Design review of a minibinder against Mini-ribonuclease 3

The starting design is a helical minibinder of 94 residues, modelled with its third and fourth helices lying against Mini-ribonuclease 3 from a Clostridiales bacterium. All structures and effects described here come from computation, not from experiment.

Target sequence: MESKDATQLNSLTLAFLGDAVFTLFVREKLVTEHDCKSGRLHKMASDYVCAASQARMLEGITPVLTEEEKEVARRCRNCHNPSHAKNAALSDYKKATALEGVLGFLRLTGQNERLNELMNKCTGIIDGGNGNE

Starting design: MDEKLKEFIKKGNFSEEELQEAYYLIVGSLIELKELAEIDLEKAMELAYEVHKAYRNFYKSADERGIDYDELLDAMELLKIAAAEKVLKKYKNQ

Binder residues L33, A48, H52, K80 and A84 gather around target F16. On helix 3, binder H52 and R56 make polar contacts with target E100. Helix 4 begins near target H42 and K43, offers its D74 and E77 to target R27, and ends along a nonpolar patch formed by target L9, L17 and L108. Each variant is made from the best design so far, the incumbent, and compared with it. Changes always refer to the binder.

Carrying I81K, the binder is probably far weaker than the incumbent. The isoleucine on helix 4 rests against target A20 and L24, and with lysine there the binder cannot be placed reliably. The likely cost is burying a charge against nonpolar side chains.

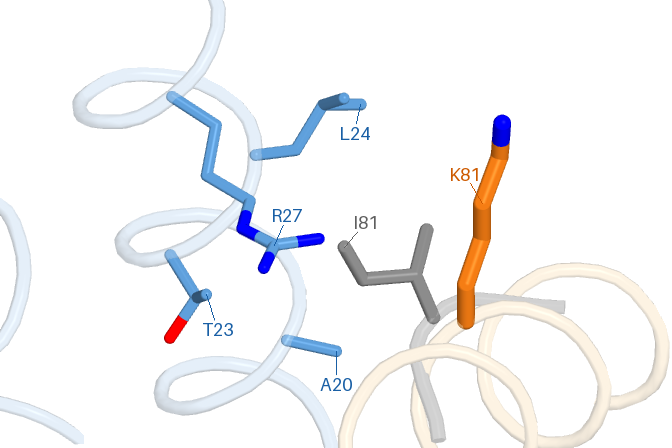
I81K beside target A20, T23, L24 and R27, with the old side chain gray, the new one orange and target residues blue. Here and below, any dashes link polar atoms that lie close in one sampled model; the discussion ignores those that don't recur across predictions.

Bearing L73R, the binder is predicted to bind much less strongly. The leucine, early in helix 4, lies against target H42, while the arginine version has no dependable pose. A long, positive side chain may be unwelcome so near target R27 and K43.

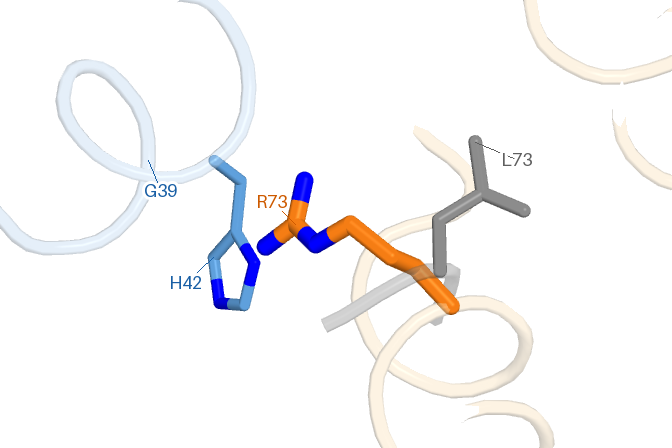
L73R with target G39 and H42.

A84F greatly weakens predicted binding. The alanine on helix 4 meets target F16 directly, and no convincing complex emerges with phenylalanine. Aromatic rings can pair well, but this spot seems to have room for little more than a methyl group.

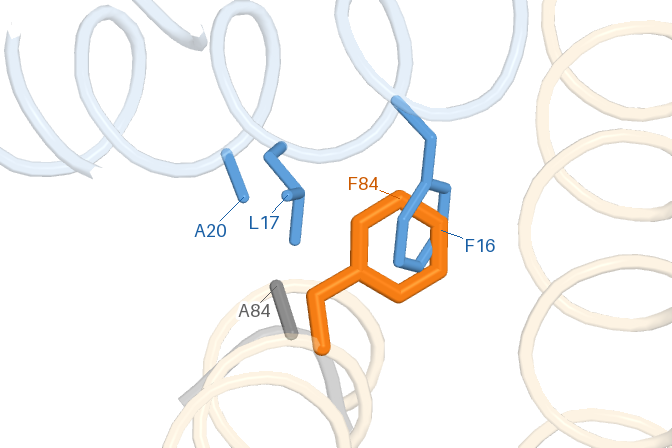
A84F laid onto the earlier design's pose, with target F16, L17 and A20.

The binder bearing H52L and Y69H falls far short of the incumbent in the prediction, and its placement becomes uncertain. Binder H52 touches target A15, F16 and D19 and hydrogen-bonds to target E100, whereas the loop tyrosine has no lasting contact. Leucine cannot make that bond, which makes it the likelier culprit, though the variant does not separate the changes.

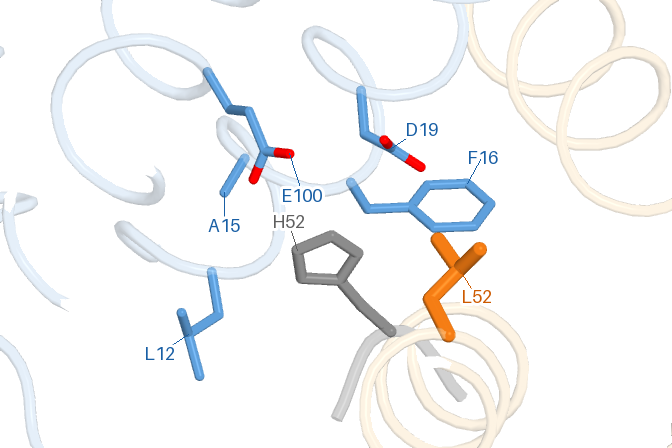
H52L laid onto the earlier design's pose, with target L12, A15, F16, D19 and E100.

Modelling Y69L suggests essentially unchanged binding, and the incumbent stays. Neither tyrosine nor leucine holds a contact with the target from this loop. That tolerance adds to the suspicion that H52L was the trouble in the previous pair.

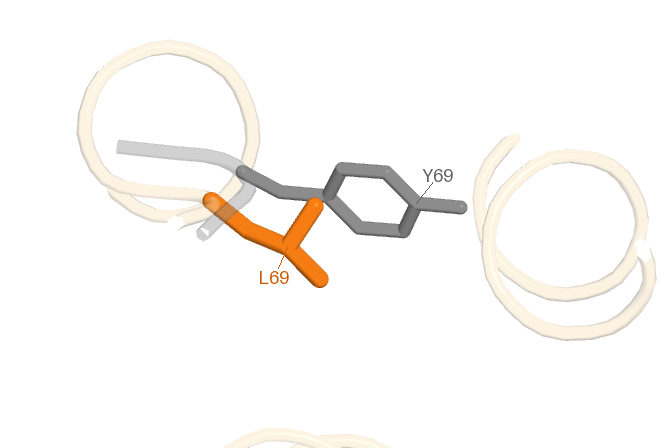
Y69L, with no target residue near enough to be drawn.

Per the model, L30I, R56N and L88V together probably impair recognition severely, leaving no trustworthy pose. Binder R56 forms a salt bridge with target E100 and hydrogen bonds to target T97 and the Y93 backbone. Binder L88 lies against target L17, R107 and L108, while binder L30 only grazes target F16. The shorter asparagine and valine may both fall short of their partners, but no single change can be blamed.

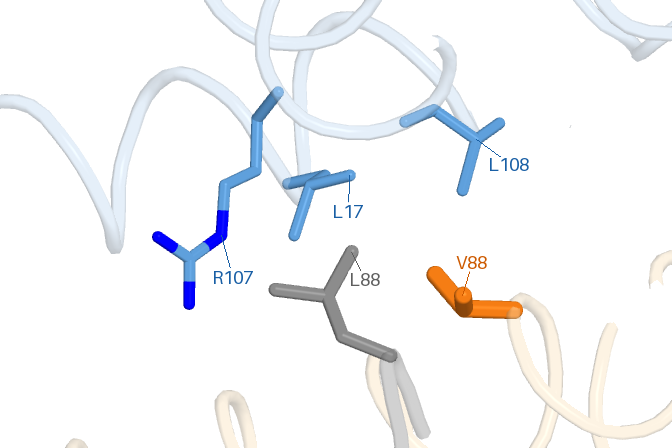
L88V with target L17, R107 and L108.

Carrying K80N, the binder is probably about as strong as the incumbent, which is retained. The lysine on helix 4 lies along target F16 and A20 and pairs with target D19; asparagine only brushes them. The pose shifts, with binder L33 and H52 leaving target F16 and binder M45 reaching it, while binder E46 and Y49 pick up target L12 and A15, respectively. Gains and losses appear to cancel.

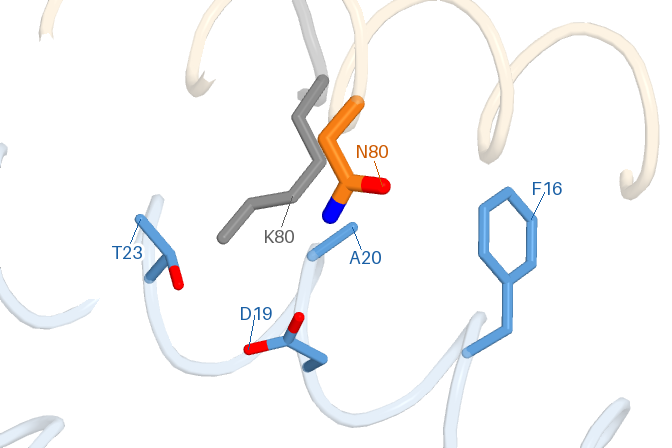
K80N with target F16, D19, A20 and T23.

Bearing K11E, Y55N and N57S, the binder is expected to bind far less strongly, and it finds no clear position. Binder K11 makes no stable contact, and on helix 3, Y55 and N57 only skim target D19 and S83, respectively. These light contacts do not explain so large a loss.

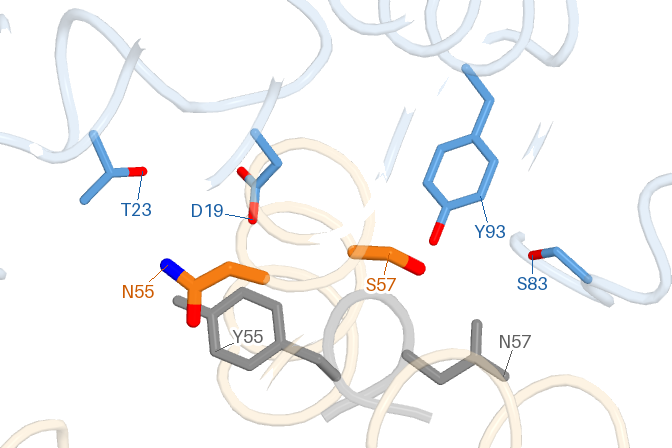
Y55N and N57S laid onto the earlier design's pose, with target D19, T23, S83 and Y93.

Y49R strengthens predicted binding, and the variant becomes the incumbent. The tyrosine on helix 3 leans on target L12; arginine keeps that contact and also reaches target N10. Its flexible chain may fit beside the leucine more easily than a rigid ring does.

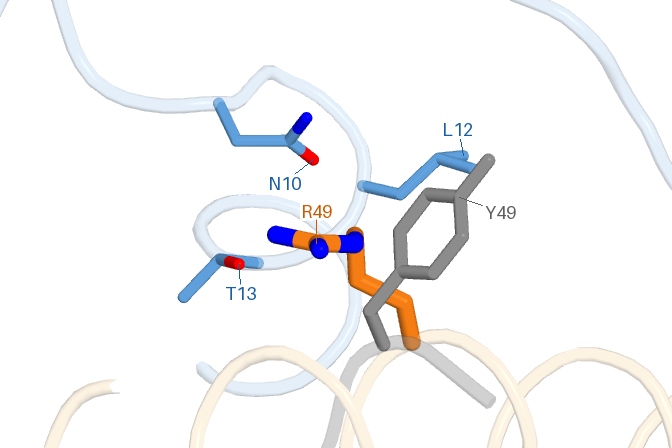
Y49R with target N10, L12 and T13.

The binder bearing Y91W and K92Q outperforms the incumbent in the model, and both changes are kept. At the end of helix 4, the tyrosine touches target M1, L9 and L108, while the broader tryptophan covers target K4, D5, A6, L9 and L108. Glutamine removes a positive charge close to target R107 and hydrogen-bonds to that residue's backbone. Either change could account for the gain, which comes despite a lost backbone hydrogen bond between binder D70 and target H42.

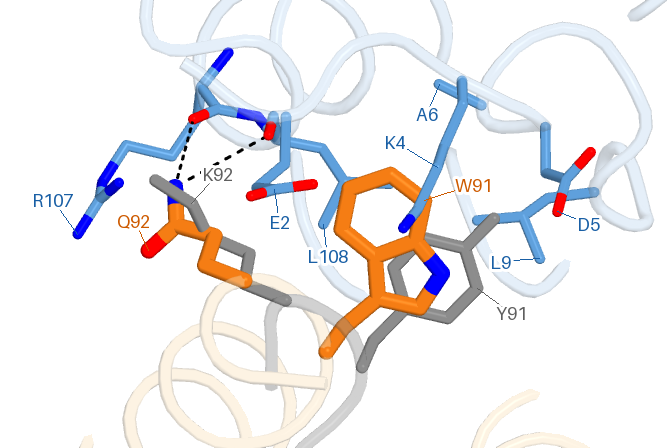
Y91W and K92Q with target K4, D5, A6, L9, R107 and L108.

Modelling D74M suggests poorer binding. The aspartate on helix 4 forms a salt bridge with target R27, which methionine trades for contact with target S38. Binder E77 also comes against target T23, but the added packing apparently does not repay the lost charge pair.

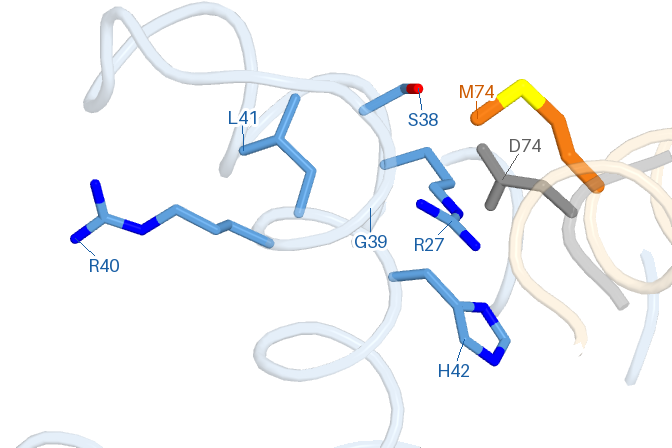
D74M with target R27, S38, G39 and H42.

Per the model, D68G probably impairs recognition badly. This loop aspartate forms a salt bridge with target K43, and with glycine no reliable complex is found. Glycine removes the charge and may also loosen the loop leading into helix 4.

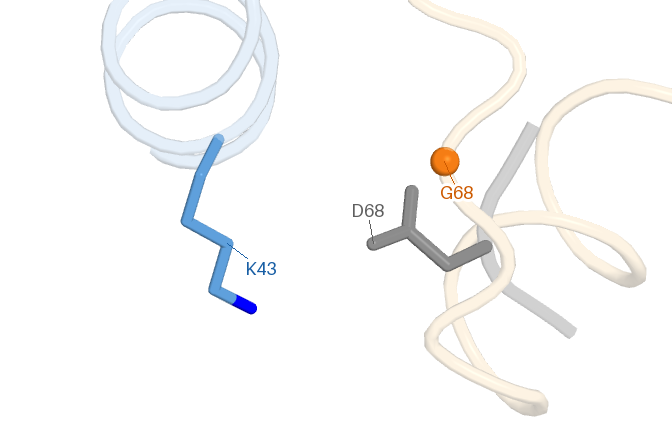
D68G with target K43.

Carrying I9K, H52I and V87W, the binder is probably much weaker than the incumbent, with no well-defined pose. Isoleucine cannot replace the histidine's hydrogen bond to target E100, and tryptophan may crowd target L17, where the valine sits. Binder I9 has no regular target contact, though lysine there could disturb the fold. Any of these may contribute.

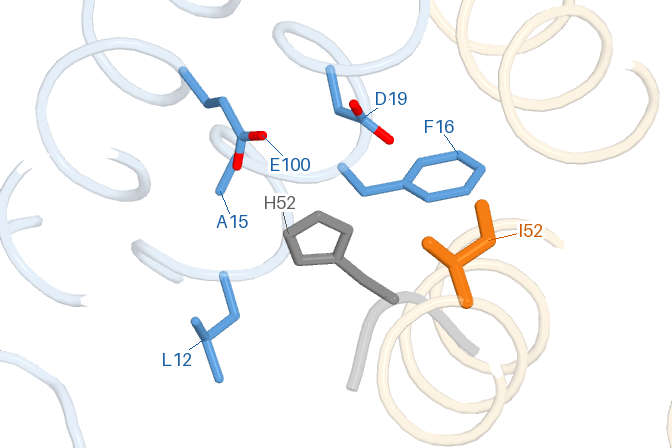
H52I laid onto the earlier design's pose, with target L12, A15, F16, D19 and E100.

Bearing W91V, the binder is predicted to bind less strongly. Valine touches target M1 and L108 but gives up target K4, D5, A6 and L9, and farther away binder L30 and K80 lose contact with target F16. This single change supports a role for the large ring in covering the target's N-terminal stretch.

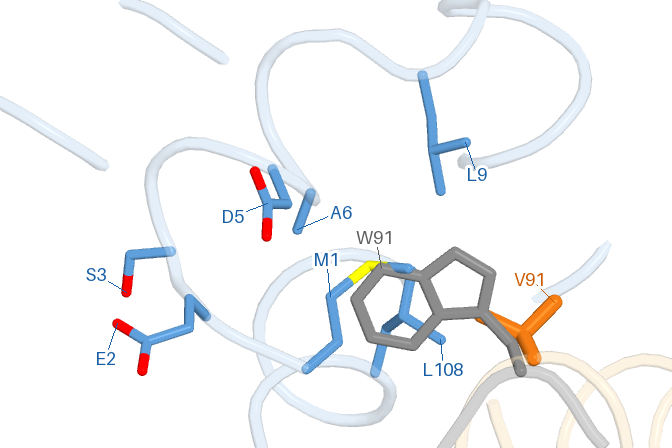
W91V with target M1, D5, A6, L9 and L108.

R49A strengthens computed binding and is carried forward. Alanine still meets target L12 while giving up the arginine's contact with target N10, so that contact appears dispensable. The order of alanine over arginine over tyrosine suggests that less bulk lets helix 3 sit more comfortably against the leucine.

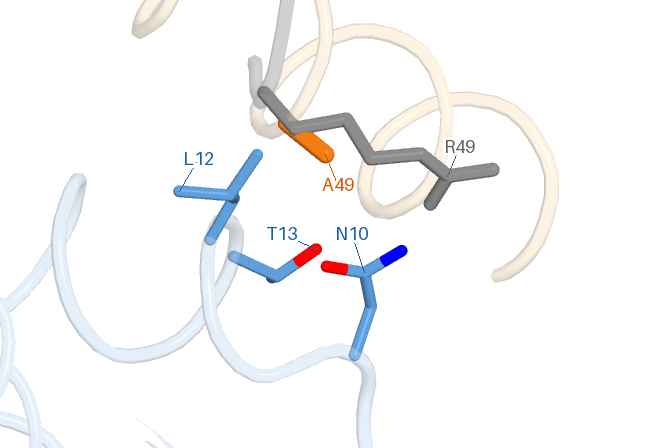
R49A with target N10, L12 and T13.

The binder bearing A49Y underperforms the incumbent by a wide margin in the prediction. The restored tyrosine still touches target L12, but the binder moves. Its H52 loses the hydrogen bond to target E100, its R56 leaves target Y93, and its D70 comes off target H42, which binder Y59 now touches. The ring seems to be accommodated at the expense of contacts elsewhere.

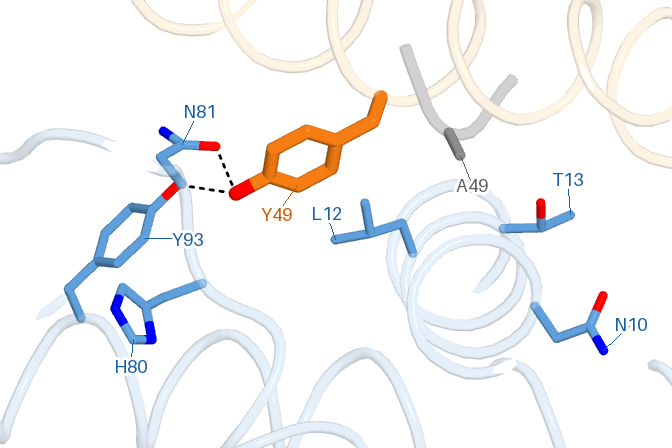
A49Y with target N10, L12, T13, H80, N81 and Y93.

Modelling L33F with A84F suggests far poorer binding, without a credible pose. The leucine on helix 2 and the alanine on helix 4 both bear on target F16, and larger rings probably overfill the space around it. A84F was already damaging alone, so this says little about L33F itself.

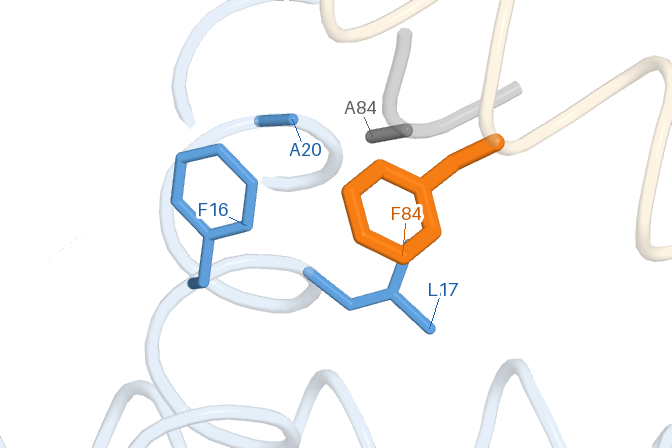
A84F with target F16, L17 and A20.

Per the model, H52Y, K60R and E77D together probably enhance recognition, and all are kept. Tyrosine retains the histidine's contacts with target A15, F16 and E100, gives up target D19, and adds contact with target L12 and a hydrogen bond to target T97. Arginine lies against target Y93, which the lysine no longer holds in the incumbent. Aspartate preserves the salt bridge to target R27, touches target T23 and hydrogen-bonds to target H42. Elsewhere, binder D70 and W91 lose contact with target H42 and D5, respectively. Each change plausibly helps, but none is tested alone.

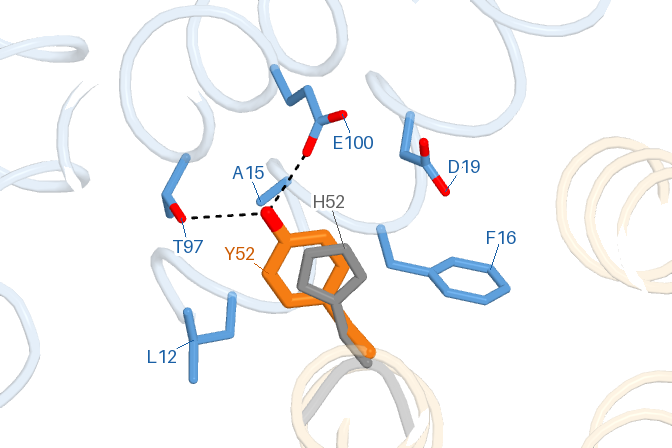
H52Y with target L12, A15, F16, D19, T97 and E100.

That variant is the best design overall, differing from the start by Y49A, H52Y, K60R, E77D, Y91W and K92Q. It is predicted to bind far better than the starting design, and its interface is modelled with confidence.

Final design: MDEKLKEFIKKGNFSEEELQEAYYLIVGSLIELKELAEIDLEKAMELAAEVYKAYRNFYRSADERGIDYDELLDAMDLLKIAAAEKVLKKWQNQ

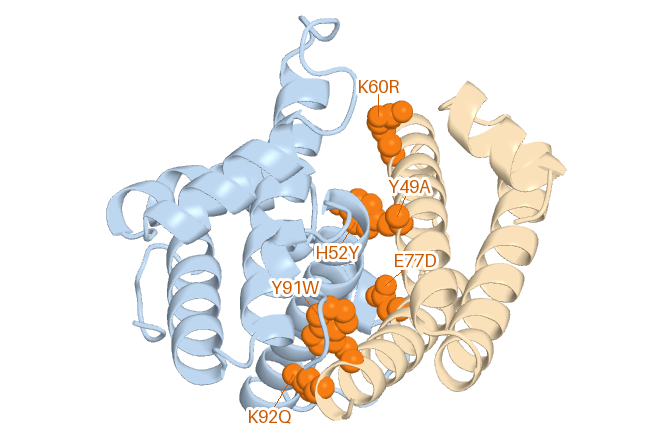
The whole final complex, with the target pale blue, the binder pale orange and side chains that differ from the start as orange spheres.

The predictions favor a close nonpolar fit around target F16, supplied by binder L30, L33, A48 and A84 together with the rings of binder Y52 and Y55. Alanine does best among the residues tried at binder positions 49 and 84. Along helix 4, binder I81, V87 and L88 cover target L24, L17 and L108. A large ring is favored at binder position 91, and the neutral glutamine beside it suits target R107.

Around that center, the predictions favor matching polar groups. Acidic residues at binder positions 68, 74 and 77 face target K43 and R27, and binder R56 pairs with target E100. Binder position 52 appears to want a ring that can also hydrogen-bond, although that evidence comes from combined changes. Binder positions 69 and 80 each tolerate the one substitution tried alone. The changes to avoid, by these predictions, are positive charge at binder positions 73 and 81, aromatic bulk at 49 and 84, a small side chain at 91, and removal of the acids at 68 and 74.